# Side-chain swaps in a nanobody designed against BolA-like protein 3

The target was BolA-like protein 3 from Rhabditidae.

Target sequence: MIRSARQALFASFRLHSSCCGHELTAAEQKMKEMLEKGIEGCTKVEVHDISNGCGSMYDVVVEATSFKGKAKVAQHKIVTGILREQIKDMHGLTIKTKAAS

Starting nanobody, numbered sequentially along the chain: EVQLLESGGGEVQPGGSLRLSCAASGFTLSDYPMSWYRQAPGKQREWVSTIYSGGSTEYAESVKGRFTISRDNAKNTLYLQMSSLRAEDTAVYYCATIVEYPDDDYGIYAKVYWGQGTLVTVKP

In silico complex, binder last:
């Protein structure tokens, strides 16, 4: 399994003051962008490869104003629906969601 | 700890039958939707069938009428009965589910689980 080595090129460019302080892989960045585009009112989107860069295990956190009034199952289904194609290649995925106030 | 363990794969001739099993531990299988997926060599993993917590079932068009998903709640085990097998059914078959857990900060979180797979080979 091969991962993009571009992480180092982006670290010095944009992350010096980031609240997370981490370089995202191309896959993490792509999924983060898909979630931000697909979910109205995102206030927090985190995607982390927890498999040491192998791309097999991910943690996803989404907080969004559009989740207000929705059951947790519905919030989780929105996330899995957006990431449907990416999930096919994973061995594990953890999803945490909440409505942003 | 949630585990899914597939078994029952093997070699079979075209037109033959196999029954796959997915033994679940660490959760009550009937509380969650359970699915079968398959991945042929060099292809993307594709959905095969789902049984929902209420017992309703869905099938991919390519397997309708040939495959039957079922479960035995007493054994906490998911099944896929395959019949009229064809060469294109050759794949590694996986079971999968989404399980919900309490979380102090988010209330509930979901985790997607996959088994390790069992190989089905339909010899021409």
């Amino acid at each position: 399994m091969i991962r993009s080595a571009r992480q180092a090129l982006f670290a010095s460019f944009r992350l010096h003051s980031s609240c997370c302080g981490h370089e995202l892989t191309a896959a993490e960045q792509k999924m983060k962008e898909m979630l931000e585009k697909g979910i109205e009112g995102c206030t927090k989107v985190e995607v982390h490869d927890i498999s040491n860069g192998c791309g097999s295990m991910y943690d996803v956190v989404v907080e969004a104003t559009s989740f207000k009034g929705k059951a947790k199952v519905a919030q989780h289904k929105i996330v899995t629906g957006i990431l449907r194609e990416q999930i096919k290649d994973m061995h594990g995925l953890t999803i945490k969601t909440k409505a942003a106030s | 700890e949630v585990q899914l363990l597939e078994s029952g794969g093997g070699e079979v001739q075209p037109g033959g039958s196999l029954r796959l099993s997915c033994a679940a531990s660490g959760f009550t299988l009937s509380d969650y939707p359970m699915s079968w997926y398959r991945q042929a060599p060099g292809k993307q993993r594709e959905w095969v069938s789902t049984i929902y917590s209420g017992g309703s079932t869905e099938y991919a068009e390519s397997v309708k009428g040939r495959f039957t998903i079922s479960r035995d709640n007493a054994k906490n085990t998911l099944y896929l009965q395959m019949s009229s097998l064809r060469a294109e059914d050759t794949a590694v078959y996986y079971c999968a589910t989404i399980v919900e857990y309490p979380d102090d900060d988010y209330g509930i979180y979901a985790k997607v689980y996959w088994g390790q797979g069992t190989l089905v080979t339909v010899k021409p």

All structures and outcomes described here were predicted rather than measured, and real binding may differ.

## 1. Y106R

Y106R, in the binder's CDR3, probably impaired binding, according to the prediction. The tyrosine had lain against target V61, E63, K96, T97 and K98, with a hydrogen bond to E63 and a backbone hydrogen bond to K72. The arginine variant could not be placed reliably on the target. A flexible, positive side chain was presumably a poor substitute for an aromatic ring among so many lysines. The starting design remained the current lead.

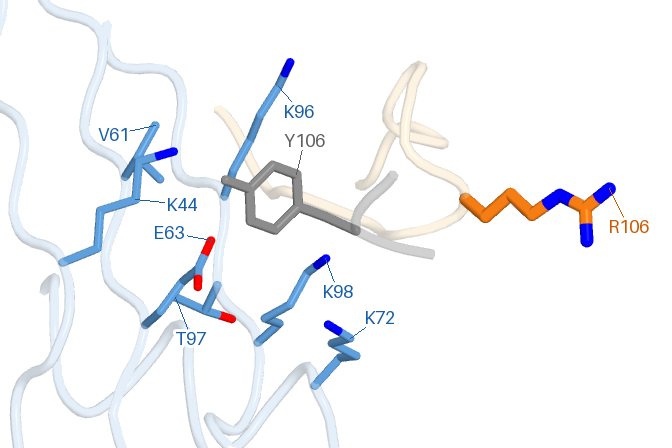
Y106R laid onto the earlier pose, with the old side chain in gray, the new one in orange and target residues, including V61, E63 and K96, in blue. These views use one predicted model apiece and draw its polar contacts as dashes; the text counts only contacts that most of the models share.

## 2. Y109Q

With Y109Q, also in CDR3, the binder was predicted to hold the target about as firmly as before. Glutamine rested on target strand residues T94 and K96, as tyrosine had, which suggested that the ring was dispensable. Binder D103 gained packing against target K96, and binder Y106 a hydrogen bond to target K44, without evident benefit. The swap was not kept.

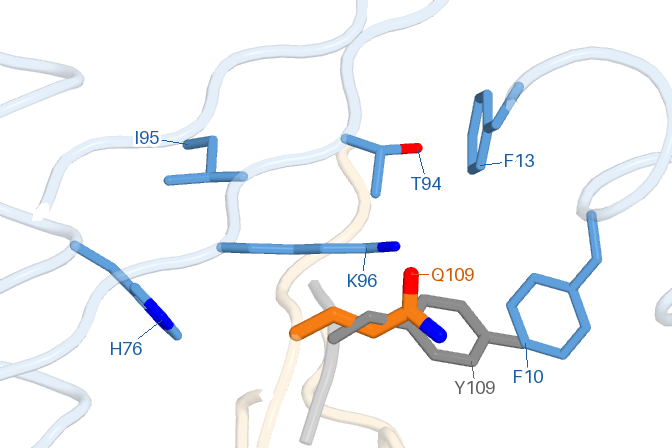
Y109Q near target T94, I95 and K96, with the old binder laid onto the new pose.

## 3. K111F

With K111F installed in CDR3, the nanobody was expected to be an inferior binder. The lysine had only grazed target L93 and T94, yet the phenylalanine variant had no dependable binding pose. Such marginal contacts did not explain the loss, and the current lead was unchanged.

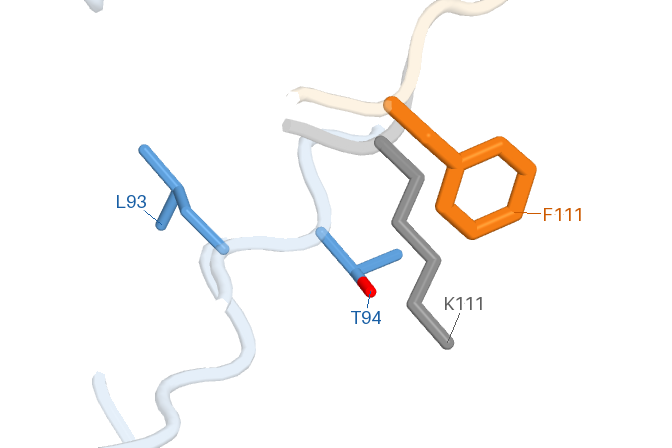
K111F superimposed on the earlier pose, beside target L93 and T94.

## 4. D103W

For D103W, the forecast was weaker binding. This CDR3 aspartate had formed a salt bridge with target K96, whereas tryptophan left the arrangement of the complex uncertain. Losing the negative charge beside a lysine was a plausible cause, perhaps together with the added bulk. Aspartate was retained.

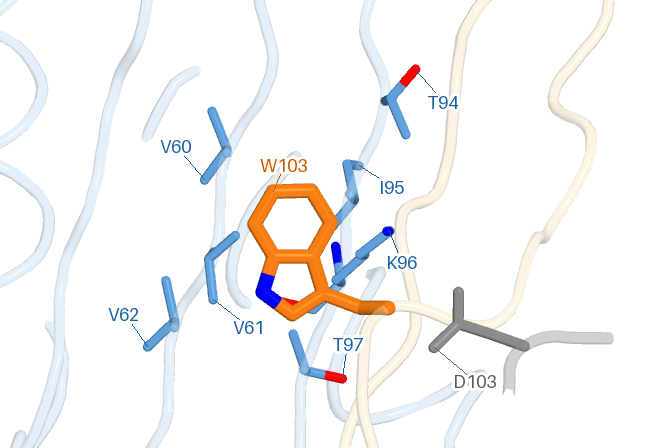
D103W laid onto the earlier pose, with target residues including V61, T94 and K96.

## 5. V112L

V112L probably improved binding, as judged from the modelling. Both residues at this CDR3 position packed against target L93 and shared a backbone-to-backbone hydrogen bond with it. Since the contacts were the same, the cause could only be inferred: leucine reaches farther than valine and may have fitted this hydrophobic surface more closely. The variant became the current lead.

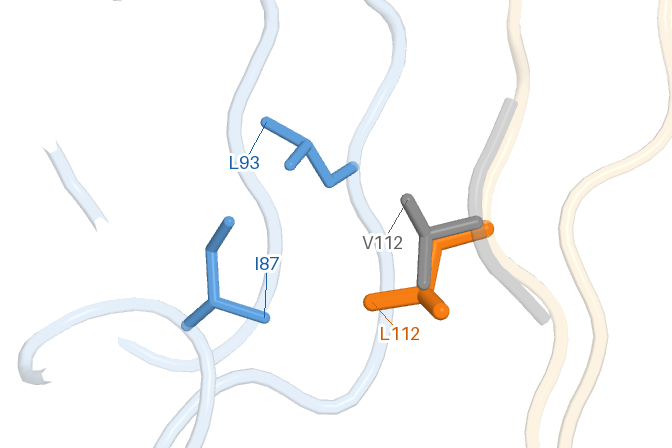
V112L beside target I87 and L93.

## 6. D103T

With D103T, the binder was modelled as holding the target far less firmly. Threonine could not reproduce the aspartate's salt bridge to target K96, and no trustworthy pose emerged. A small neutral residue and a large one had now both fared poorly, which pointed to charge more than size in these backgrounds. The swap was discarded.

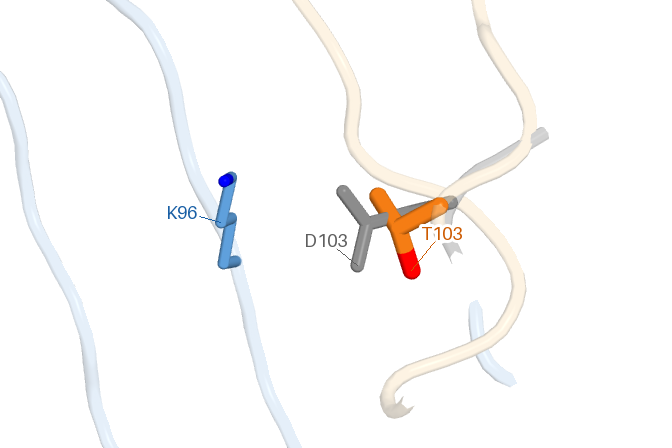
D103T superimposed on the earlier pose, next to target K96.

## 7. Y109V

With Y109V in place, the nanobody was predicted to be a far superior binder. Tyrosine had covered target T94 and K96, while valine touched only K96. Elsewhere, binder R45 settled against target K88 and binder E100 formed a hydrogen bond to target H76. The salt bridge between binder D103 and target K96 disappeared, so it was not needed in every background.

Valine favors an extended backbone, and neighboring binder A110 paired with the target strand at I95. A compact, apolar residue may therefore have helped that stretch of CDR3 to seat itself. This variant, carrying V112L and Y109V, became the current lead.

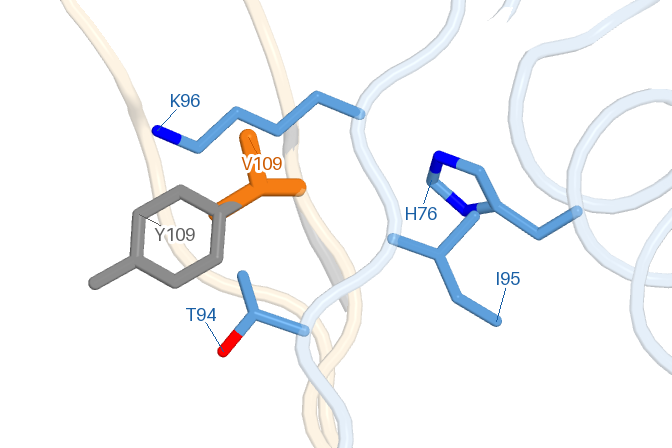
Y109V with target H76, T94, I95 and K96.

## 8. K111M

For K111M, predicted binding went down. Methionine, like lysine, scarcely reached target L93 and T94. In the binder's framework, W114 gained packing against target I87 and M90 and a main-chain hydrogen bond with H91, while binder Q44 lost its contact with target K88 and its hydrogen bonds to D89 and the E85 backbone.

Both hydrophobic replacements at position 111 had thus been unfavorable, possibly through an indirect effect on how the binder sat, although the local contacts offered no reason. Lysine stayed.

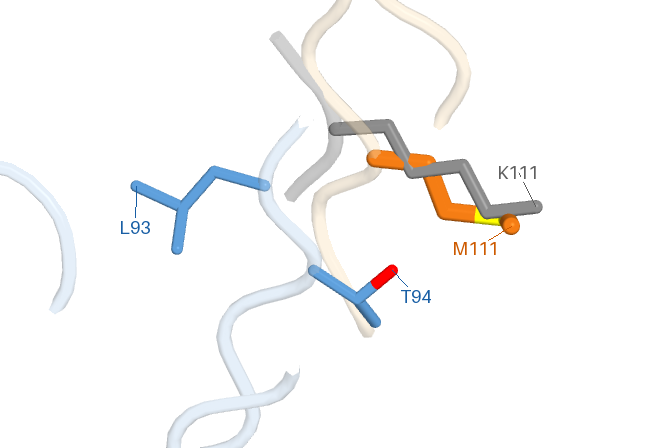
K111M alongside target L93 and T94.

## 9. V109T

V109T probably impaired binding severely, going by the prediction. Valine had leaned on target K96, but with threonine no convincing complex was obtained. The two residues are both β-branched and similar in size, differing by a hydroxyl in place of a methyl group. Valine's advantage therefore seemed to depend on its apolar character as well as its shape, and it was kept.

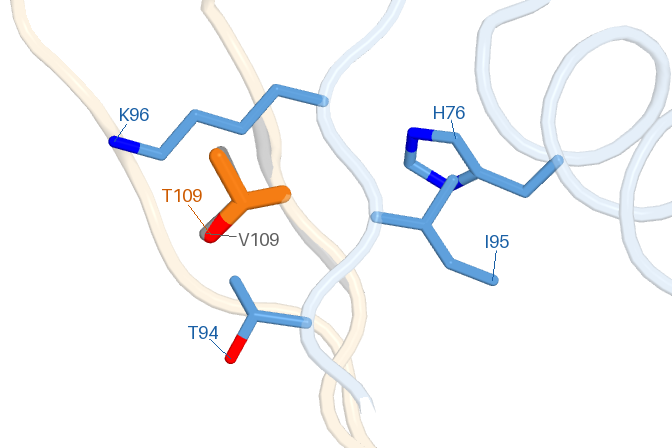
V109T near target H76, T94, I95 and K96.

## 10. I108W

With I108W in CDR3, the binder was expected to grip the target less firmly. Tryptophan preserved the isoleucine's packing against target K72 and added a backbone hydrogen bond to H76. Binder Q44 also came to rest on target D89, and binder E100 on target V73 and H76. These additions did not account for the decline, and showed that a more extensive interface need not be a better one. The current lead stood.

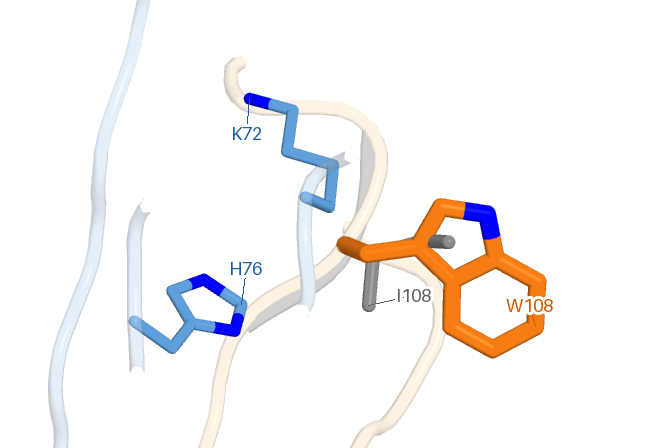
I108W beside target K72 and H76.

## 11. A110G

With A110G installed, the nanobody was computed to be a far inferior binder. Glycine maintained this CDR3 position's main-chain hydrogen bond with target I95 but lost the packing against target H76. Binder Q44 also parted from target E85, K88 and D89. New contacts from binder Y37, Y52 and E100, to target K88, K77 and H76 respectively, did not compensate.

The alanine methyl group may have both filled space against the target helix and restrained a backbone that glycine left too flexible. The swap was rejected.

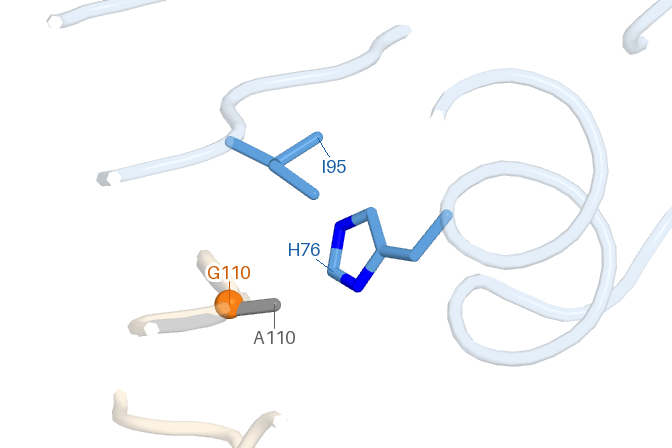
A110G with target H76 and I95.

## 12. P33D

For P33D, in CDR1, the forecast was stronger binding. Proline had made no persistent contact with the target, whereas aspartate formed a salt bridge with K77 on a target helix. Binder E100 additionally packed against nearby target V73 and H76. The gain most likely came from giving the lysine a complementary charge, although removing proline's constraint on the backbone may have contributed. P33D joined V112L and Y109V in the current lead.

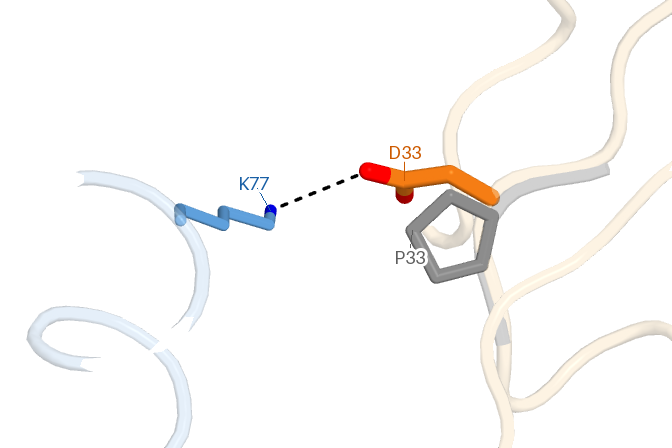
P33D next to target K77.

## 13. L112I

L112I probably weakened binding greatly, on the evidence of the model. In the current lead, leucine had reached both I87 and L93 of the target. Isoleucine kept the packing and main-chain hydrogen bond with L93 but no longer met I87. Valine and isoleucine both branch at the β-carbon and both fared worse than leucine, suggesting that this site preferred branching farther from the backbone. Leucine was retained.

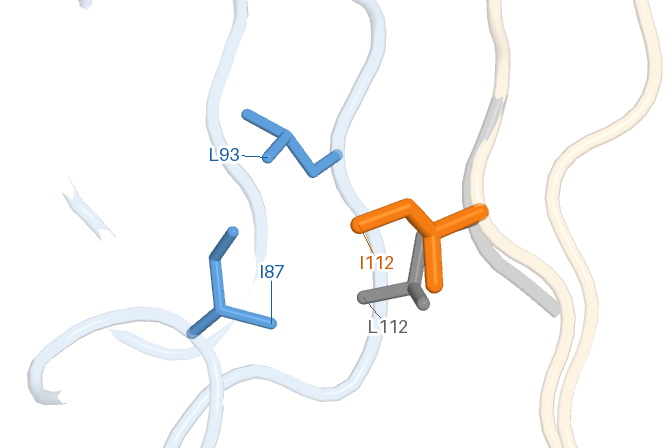
L112I alongside target I87 and L93.

## 14. E100Y

With E100Y in CDR3, the binder was predicted to hold the target much less firmly. Glutamate had lain against target V73 and H76 and formed a hydrogen bond to H76. Tyrosine kept the packing but lost the bond, the pose shifted, and binder I108 gained packing against target H76. The ring apparently could not replace a carboxylate that suited the histidine and its lysine-rich surroundings. The swap was not carried forward.

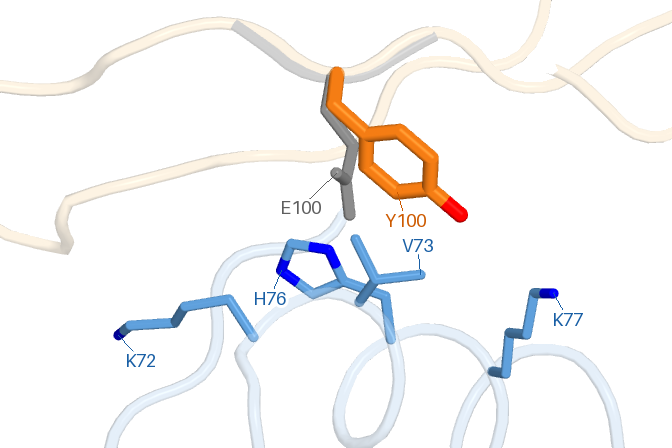
E100Y with target K72, V73, H76 and K77.

## 15. I108W in the P33D background

With I108W installed in a lead that now contained P33D, the nanobody was expected to be a roughly equivalent binder. Isoleucine and tryptophan each packed against target K72 and made a backbone hydrogen bond to H76, though in the variant binder Y106 lost its packing against target E63. The contacts did not reveal why a previously harmful swap was now tolerated. The larger residue had helped in neither background, and isoleucine remained.

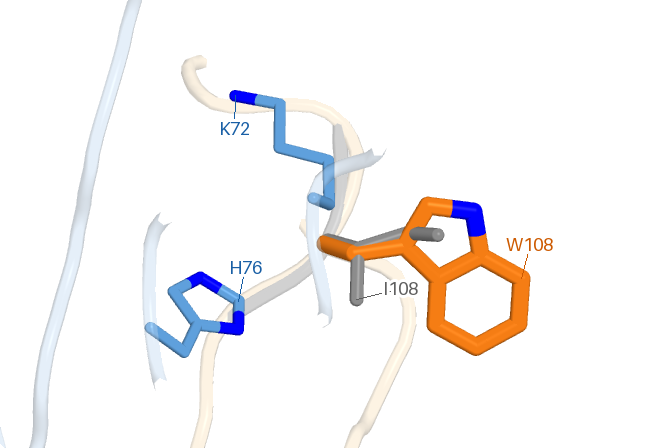
I108W near target K72 and H76.

## 16. E100L

For E100L, computed binding fell. Leucine only brushed target V73 and H76, where glutamate had packed, and its side chain could not form the hydrogen bond to H76. Together with E100Y, this implied that the position depended on glutamate's hydrogen bond or its charge, which these variants did not separate. The current lead was unchanged.

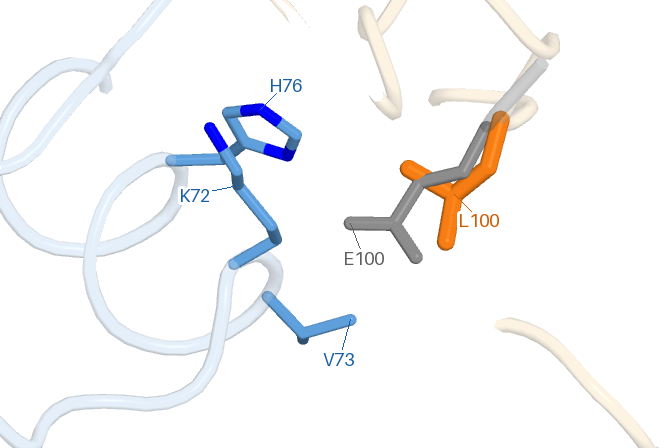
E100L beside target K72, V73 and H76.

## The best design and the target's preferences

The best design overall was variant 12, which combined P33D, Y109V and V112L. It had a confidently modelled interface and was predicted to bind far better than the starting nanobody.

Final sequence: EVQLLESGGGEVQPGGSLRLSCAASGFTLSDYDMSWYRQAPGKQREWVSTIYSGGSTEYAESVKGRFTISRDNAKNTLYLQMSSLRAEDTAVYYCATIVEYPDDDYGIVAKLYWGQGTLVTVKP

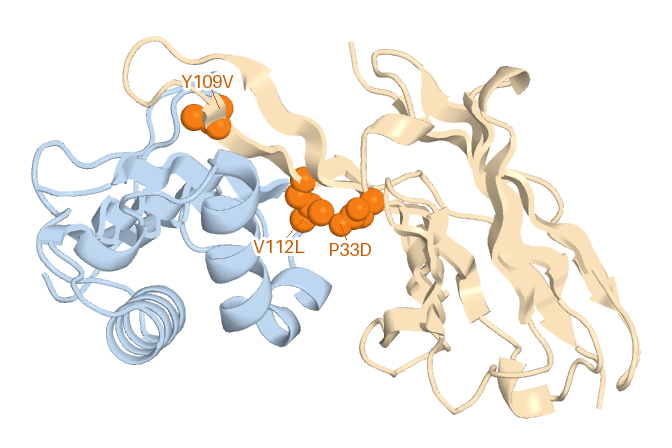
The whole final complex, with the target in pale blue, the binder in pale orange and the side chains that differ from the start as orange spheres.

The predictions favored a binder whose CDR3 ran along the target strand, with the backbones of binder A110 and L112 bonded to target I95 and L93. On this segment they preferred tyrosine at 106 to cover the target surface around V61, E63 and K96, a compact, apolar valine at 109, alanine at 110 against target H76, and leucine at 112 to span target I87 and L93. Isoleucine sufficed at 108. Facing the target helix, acidic residues were favored, with binder E100 at target H76 and binder D33 at target K77. Binder I98 met target T80, and framework Q44 and W114 engaged target K88 to H91, although these binder positions were not varied.

The predictions argued against removing the charge of binder D103 or K111, even though neither made a firm contact in the final complex. They also disfavored arginine at 106, a polar or bulky residue in place of valine at 109, glycine at 110, β-branching at 112, and tyrosine or leucine in place of the glutamate at 100.